# Editing an antibody Fv against a zinc ribbon protein

The target is a zinc ribbon domain-containing protein from Nitrososphaerota.

Target sequence, possibly one domain of the protein: MNTCKLCDNTVENKGKFCIYHNNALDNLNSSYVIWKNRVDYIEREQYLKTLLEISTTGTLIKQVIMDELGR

Starting heavy and light variable domains, each numbered sequentially: VH: EVKLVESGGGLVQPGGSLRLSCATSGFTFSDYFMAWVRQPPGKALEWLAFINNNPNDPTTDYSASVKGRFTISRDNSQSILYLQMNTLRAEDSATYYCAREGRGSPGFEYWGQGTLVTVSA VL: QVLMTQTPLSLPVSLGDQASISCRSSQSPDPLLGPGYVEWYLQKPGQSPKLLIYKTSNRFSGVPDRFSGSGSGTDFTLKISRVEAEDLGVYYCFQLLGNTYTFGGGTKLEIK

Predicted starting complex, target first:
């Protein structure tokens, strides 16, 4: 049984993440559409870096961001 | 020089309709998100509507005060922003501004001089 | 629904005074709905509003350095270090959070 790349929970299906980090990734992706359509022509890398700078960004979301940025 | 010029305001009876236009020049209109903001005489600014620049299916949003009655639209080929106002009420009396949203932030960097709409019984 | 509360409603000053205007958002920002920036506008008598500050603290082009913005979370401030006659008018704060744009109620800066 495979362990989540980012925590000790079991991976969901055959993916890289558990259900909790997959939900965080889904929220991150949905929010990107909101930012892109309502706030700015923002590229994904800039969006991710901006969210890391905001102190109220959730811990699971920061972990998924850092994985995508290779940190 | 960035220029926004509203037109189409006037006197209208309650229940009537008006279509406002915002003619733009001095920038690539299709690159920008646009908005309408109104100000009743002697009162605060009120945001009304927003439209992004997606050429095939632009995202629009409205304040609760006008949703279902007003429609924002744009013609990128003519560089014109529109506001269709239906079922007008006395409380819709205001100066109406079009505004260009900035790149990189939601601030309205440039505003027209406004067009007056008066809804009176 | 987000409410932006501006204080004071009227701010009488002498020329050369420092002025401070506060704006409070009724909702803690959710970063997934946007960065929670506040913008500031000045509307001089008989004119359209003009942008002063964007992204909470950045002066727009042509805005004198006596204007400064600050804040985070729900509390935001505009300061004018030395008020000049051309600074008179009504100041508005403004926030986009999620799908809702909200102006504050305005602060009239006027001479004592």
């Amino acid at each position: 049984m495979n362990t989540c790349k980012l925590c000790d929970n079991t991976v969901e299906n055959k993916g890289k993440f558990c259900i909790y980090h997959n939900n965080a990734l889904d929220n991150l992706n949905s929010s990107y559409v909101i930012w892109k359509n309502r706030v700015d022509y923002i590229e994904r890398e800039q969006y991710l870096k901006t969210l890391l700078e905001i102190s109220t960004t959730g811990t699971l979301i920061k972990q998924v961001i850092m994985d995508e940025l290779g940190r | 020089e960035v220029k926004l010029v509203e037109s189409g305001g006037g006197l209208v009876q309650p229940g009537g309709s008006l279509r406002l236009s915002c003619a733009t020049s001095g920038f690539t209109f299709s690159d920008y998100f646009m908005a309408w903001v109104r100000q009743p005489p002697g009162k605060a600014l009120e945001w009304l509507a927003f439209i992004n620049n997606n050429p095939n299916d632009p995202t629009t949003d409205y304040s609760a005060s006008v949703k279902g009655r007003f429609t924002i639209s744009r013609d990128n080929s003519q560089s014109i922003l529109y506001l269709q106002m239906n079922t007008l009420r006395a409380e819709d009396s205001a100066t109406y501004y079009c505004a260009r949203e900035g790149r990189g932030s939601p601030g309205f960097e440039y505003w027209g001089q406004g067009t007056l709409v008066t809804v009176s019984a | 629904q987000v409410l932006m509360t501006q204080t004071p409603l009227s701010l009488p000053v002498s020329l050369g005074d420092q002025a401070s205007i506060s704006c409070r958002s009724s909702q803690s920002p959710d970063p997934l709905l946007g960065p929670g920036y506040v913008e500031w506008y000045l509307q001089k008598p008989g004119q359209s509003p003009k942008l002063l500050i964007y992204k909470t603290s950045n002066r727009f082009s042509g805005v004198p350095d006596r204007f400064s913005g600050s804040g985070s979370g729900t509390d935001f401030t505009l300061k004018i270090s030395r008020v000049e006659a051309e600074d008179l008018g009504v100041y508005y704060c403004f926030q986009l959070l999620g799908n809702t744009y909200t102006f504050g109620g305005g602060t009239k800066l006027e001479i004592k």

All structures and outcomes here are predictions from a model, and none has been checked by experiment.

## Design 1: heavy G104E

The heavy G104E variant is predicted to bind on par with the starting design, which is the best design so far. Glutamate adds a negative charge to CDR-H3 where glycine has no side chain. The model cannot place either antibody reliably on the target, so there are no contacts to compare. Glycine stays.

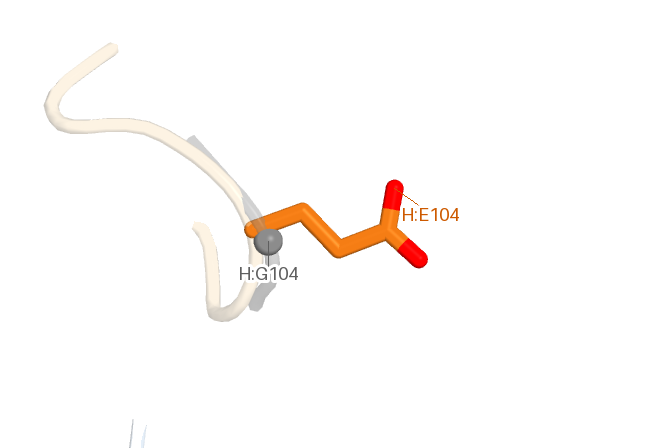
Heavy G104E, with the old binder laid onto the new pose and no target residue near enough to draw; close-ups show old side chains in gray, new ones in orange and target residues in blue. Only one of the repeated predictions is pictured each time, with dashes for its possible hydrogen bonds; a bond that most other predictions lack is treated as absent in the text.

## Design 2: light L32E

Light L32E, when placed in the best design so far, leaves predicted binding about where it was. A hydrophobic side chain in CDR-L1 becomes acidic, but the binding orientation remains uncertain. The edit is dropped.

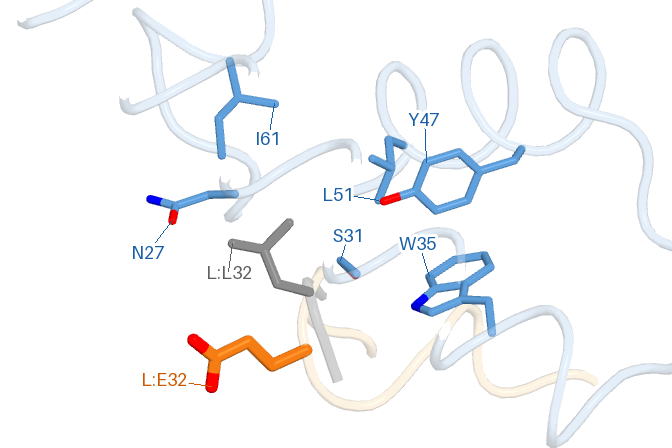
Light L32E, with target N27, S31, W35, Y47, L51 and I61.

## Design 3: light L96Y

The binder with light L96Y is expected to roughly match the best design so far. Tyrosine brings an aromatic ring and a hydroxyl to CDR-L3, yet still no dependable complex forms. A tie between two unplaced binders says little about what the position prefers. Leucine remains.

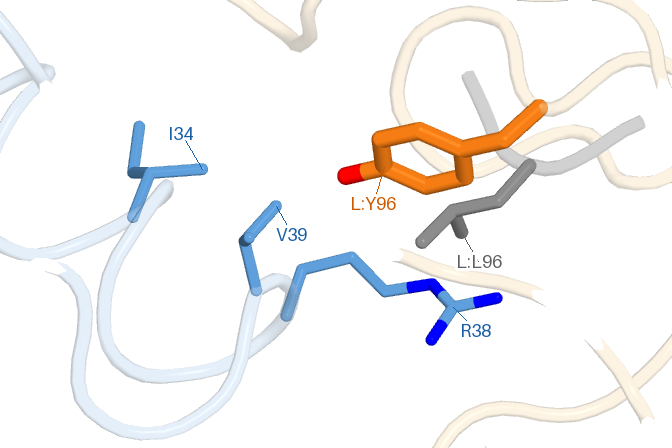
Light L96Y, with target I34, R38 and V39.

## Design 4: light Y101R

From what the model says, light Y101R likely enhances binding. With tyrosine at this CDR-L3 position the antibody has no settled placement. With arginine it has one, and the new side chain hydrogen-bonds to the backbone of target R38.

Arginine is long, flexible and rich in hydrogen-bond donors, which suits it to reaching a backbone carbonyl. That bond plausibly anchors the complex. This becomes the best design so far.

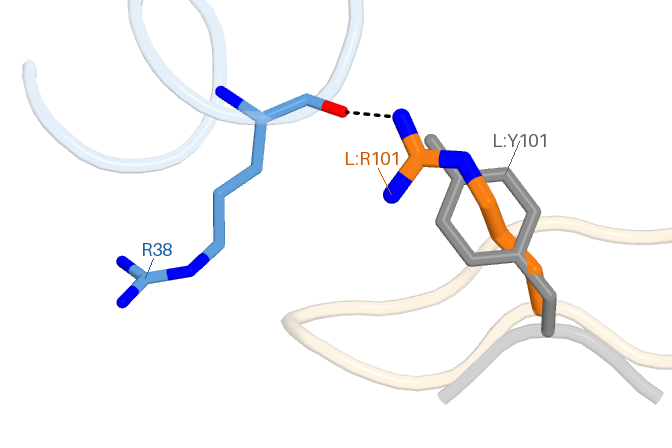
Light Y101R, with target R38.

## Design 5: heavy F50W and light L32P

Together, heavy F50W and light L32P weaken predicted binding. Beforehand, heavy F50 in CDR-H2 rests against target R38, while light L32 lies against target S31 and hydrogen-bonds to it through its own backbone. Afterward, the model no longer places the antibody reliably.

Tryptophan may crowd R38, and proline removes a backbone NH and restricts the loop. Either could be responsible, and both are discarded.

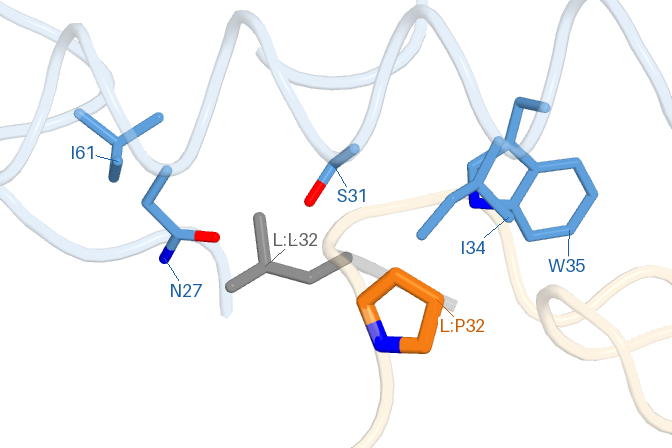
Light L32P, with target N27, S31, I34, W35 and I61.

## Design 6: light G34L

Bearing the light G34L substitution, the binder is predicted to hold the target less strongly. This CDR-L1 glycine only grazes target W35 and V39. Leucine might seem a good partner for those hydrophobic residues, but the complex becomes uncertain. The loop may need glycine's small size or backbone freedom, and it is retained.

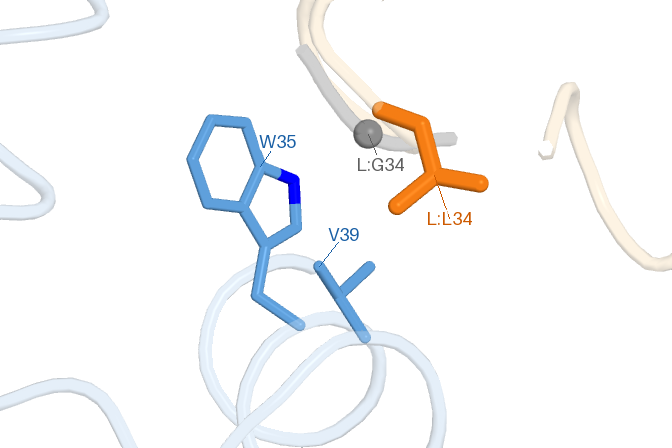
Light G34L, with target W35 and V39.

## Design 7: light L33D

The light L33D variant is predicted to bind more weakly than the best design so far. The leucine in CDR-L1 brushes target I34, W35 and V39, whereas the aspartate variant has no trustworthy placement. A carboxylate beside this nonpolar patch would probably give up water without gaining a partner. Leucine stays.

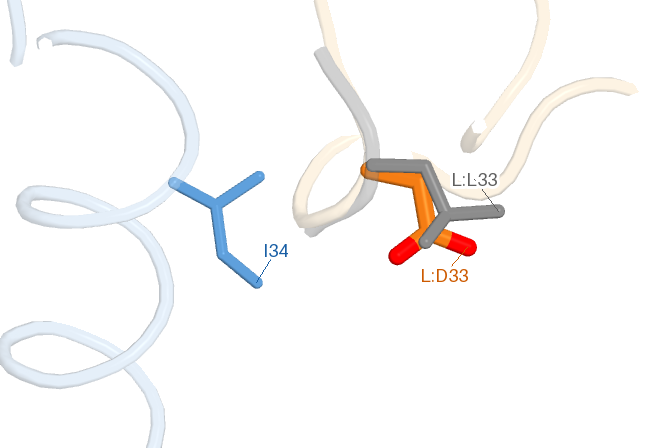
Light L33D, with target I34.

## Design 8: light P35L

Light P35L, when placed in the best design so far, shifts predicted binding sharply for the worse. The proline sits against target W35 and V39, and with leucine the defined complex is lost. Both residues are nonpolar, so hydrophobicity alone appears insufficient. Proline's compact ring probably fits the surface while holding CDR-L1 in shape. The edit is rejected.

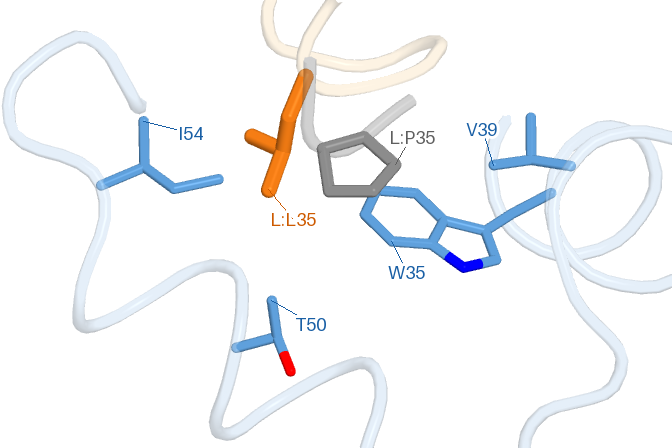
Light P35L, with target W35, V39, T50 and I54.

## Design 9: heavy G102N

The binder with heavy G102N is expected to underperform the best design so far. This CDR-H3 glycine makes only glancing contact with target D40. Asparagine could in principle donate a hydrogen bond to that aspartate, but the model instead loses its certainty about the complex. A side chain here may disturb the loop's conformation, and glycine is kept.

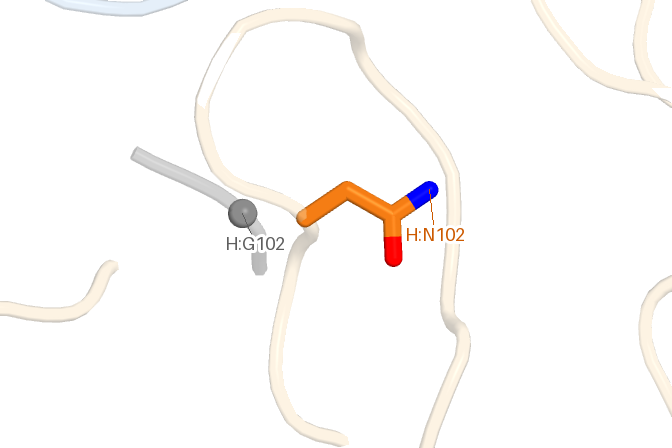
Heavy G102N, with no target residue near enough to draw.

## Design 10: heavy G102T and light L96P

From what the model says, heavy G102T with light L96P likely diminishes binding a great deal. Before the edits, heavy G102 skims target D40 and light L96 leans on target V39. After them, no reliable arrangement emerges.

Branched threonine limits backbone freedom, while proline shortens a hydrophobic side chain and constrains CDR-L3. The loss cannot be assigned to either one, and neither is carried forward.

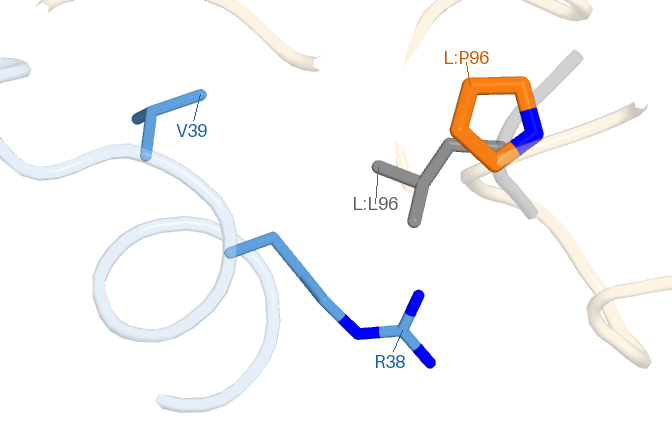
Light L96P, with target R38 and V39.

## Design 11: heavy R103Y

Heavy R103Y strengthens predicted binding. The CDR-H3 arginine lies against target Y41, whereas the tyrosine only brushes target N37, and the antibody settles into a different position.

Light P29 and L33 gain backbone hydrogen bonds to target T56 and R38, respectively, and light P35 meets R38. Meanwhile, heavy F33 leaves target N37, heavy F50 leaves R38, and heavy N52 loses its bond to the N37 backbone. The gain may therefore come from the rearranged interface more than from tyrosine's own contact. This is now the best design so far.

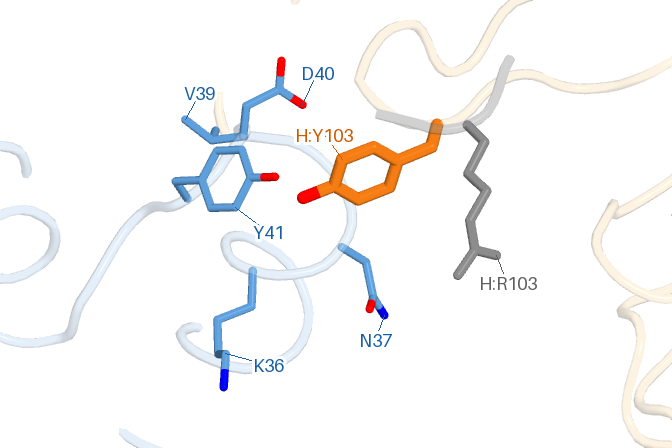
Heavy R103Y, with the old binder laid onto the new pose and target K36, N37, V39, D40 and Y41 drawn.

## Design 12: heavy E101R

Bearing the heavy E101R substitution, the binder is predicted to hold the target much less strongly. The glutamate in CDR-H3 has no persistent contact with the target, yet reversing its charge leaves the complex unresolved. The contacts do not explain this loss. The best design so far is unchanged.

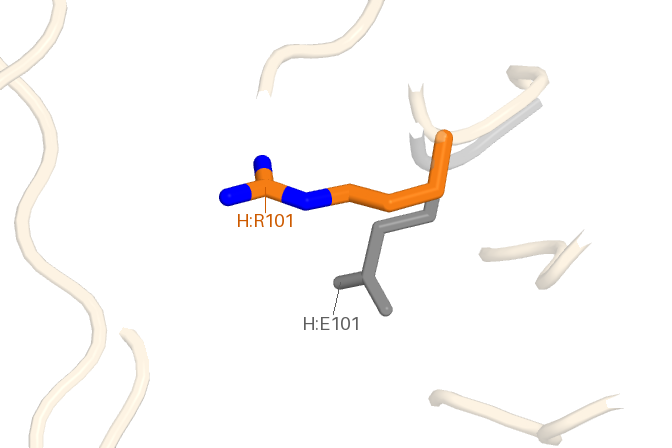
Heavy E101R, with the variant laid onto the earlier design's pose and no target residue near enough to draw.

## Design 13: light L96D

The light L96D variant is predicted to bind far more weakly than the best design so far. In the current arrangement, the leucine rests against target R38. Aspartate might be expected to form a salt bridge there, but the model finds no dependable placement. Nonpolar bulk seems to matter more here than opposite charge, which is also compatible with tyrosine's uninformative tie. Leucine stays.

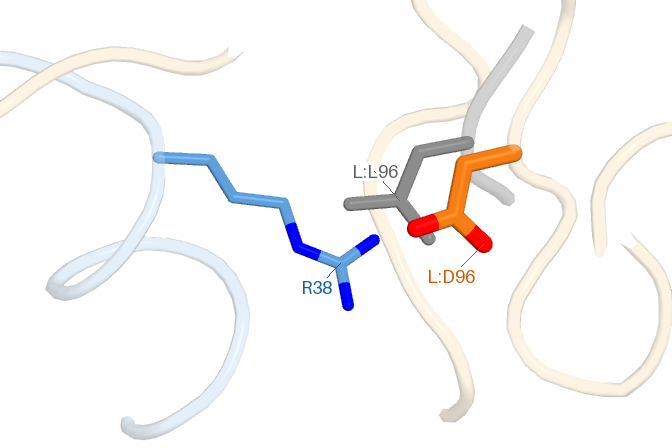
Light L96D, with the variant laid onto the earlier design's pose and target R38 drawn.

## Design 14: light L97N

Light L97N, when placed in the best design so far, shifts predicted binding favorably. This CDR-L3 leucine just reaches target R38, while asparagine makes no lasting contact.

The antibody moves again, bringing heavy F33 against target N37, V39 and D40. It gives up the backbone bonds from light P29 to target T56 and from light L33 to R38, along with light P31's contact with target T57. The benefit looks indirect, perhaps because a polar residue here allows better heavy-chain packing. The edit is carried forward.

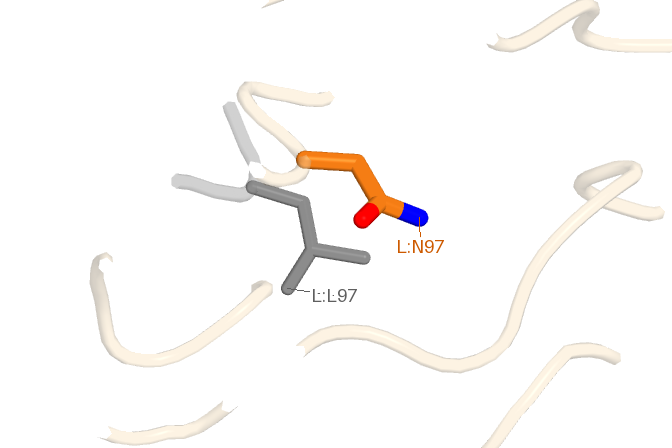
Light L97N, with the old binder laid onto the new pose and no target residue near enough to draw.

## Design 15: heavy E101R and heavy Y103R

The binder with heavy E101R and Y103R is expected to outbind the best design so far. Heavy position 101 has no sustained target contact before or after. At heavy 103, tyrosine by now lies against target Y41, and the restored arginine does too, possibly helped by attraction between its charge and the ring. Elsewhere, light N99 gains a hydrogen bond to target R38.

Heavy E101R alone is strongly unfavorable in design 12, where heavy Y103 and light L97 are present, so its effect may depend on its surroundings. Neither edit can take the credit separately, and both are kept.

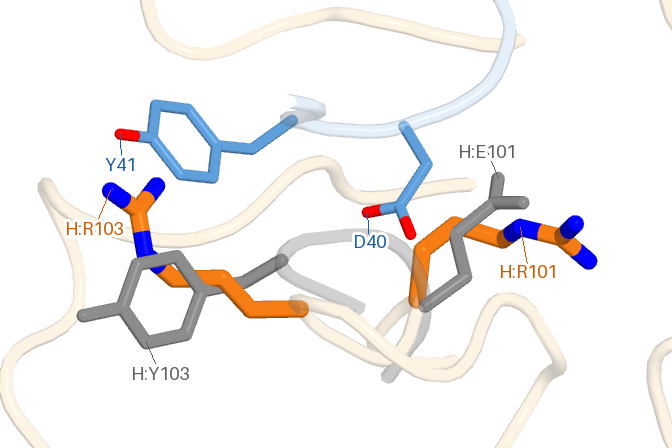
Heavy Y103R and E101R, with target D40 and Y41.

## The resulting antibody

Design 15 is the best overall, with a confidently modelled interface and far better predicted binding than the start. Because heavy 103 returns to arginine, the net edits are heavy E101R, light L97N and light Y101R.

Final sequences: VH: EVKLVESGGGLVQPGGSLRLSCATSGFTFSDYFMAWVRQPPGKALEWLAFINNNPNDPTTDYSASVKGRFTISRDNSQSILYLQMNTLRAEDSATYYCARRGRGSPGFEYWGQGTLVTVSA VL: QVLMTQTPLSLPVSLGDQASISCRSSQSPDPLLGPGYVEWYLQKPGQSPKLLIYKTSNRFSGVPDRFSGSGSGTDFTLKISRVEAEDLGVYYCFQLNGNTRTFGGGTKLEIK

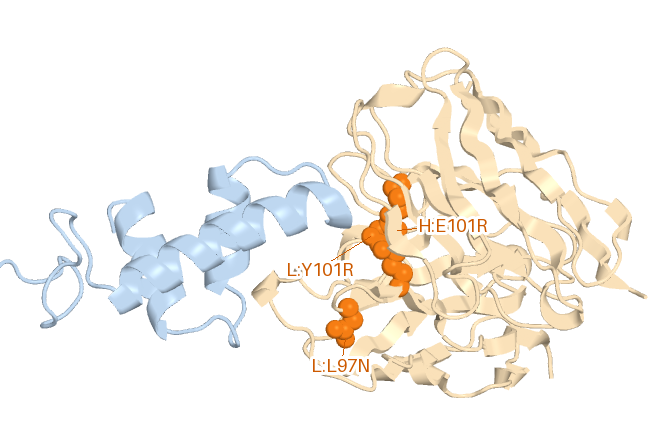
The whole final complex, with the target in pale blue, the binder in pale orange and side chains that differ from the start as orange spheres.

## What this target wants from a binder

The predictions favor a binder that surrounds target R38. Light R101 bonds to its backbone, light N99 adds another hydrogen bond, framework residue heavy D61 supplies a salt bridge, and aromatic heavy F50 lies against it.

Around it, target N37, V39 and D40 take the ring of heavy F33, with heavy N52 bonding to the N37 backbone and light L96 covering V39. Target D40 also meets heavy P106 and the backbone of heavy G104. Target Y41 accepts arginine or tyrosine at heavy 103, with arginine in the best combination.

The neighboring helical surface favors a nonpolar, precisely shaped CDR-L1. Light P31 and L32 make backbone bonds to target W35 and S31 and also touch I54, T56 and I61. Light L33 covers target I34, and light P35 fits against W35 and V39.

The predictions argue against aspartate at light 33 or 96, leucine in place of light G34 or P35, and asparagine in place of heavy G102. Positions away from direct contact, such as light 97 and heavy 101, can still matter and are best judged in the full sequence that carries them.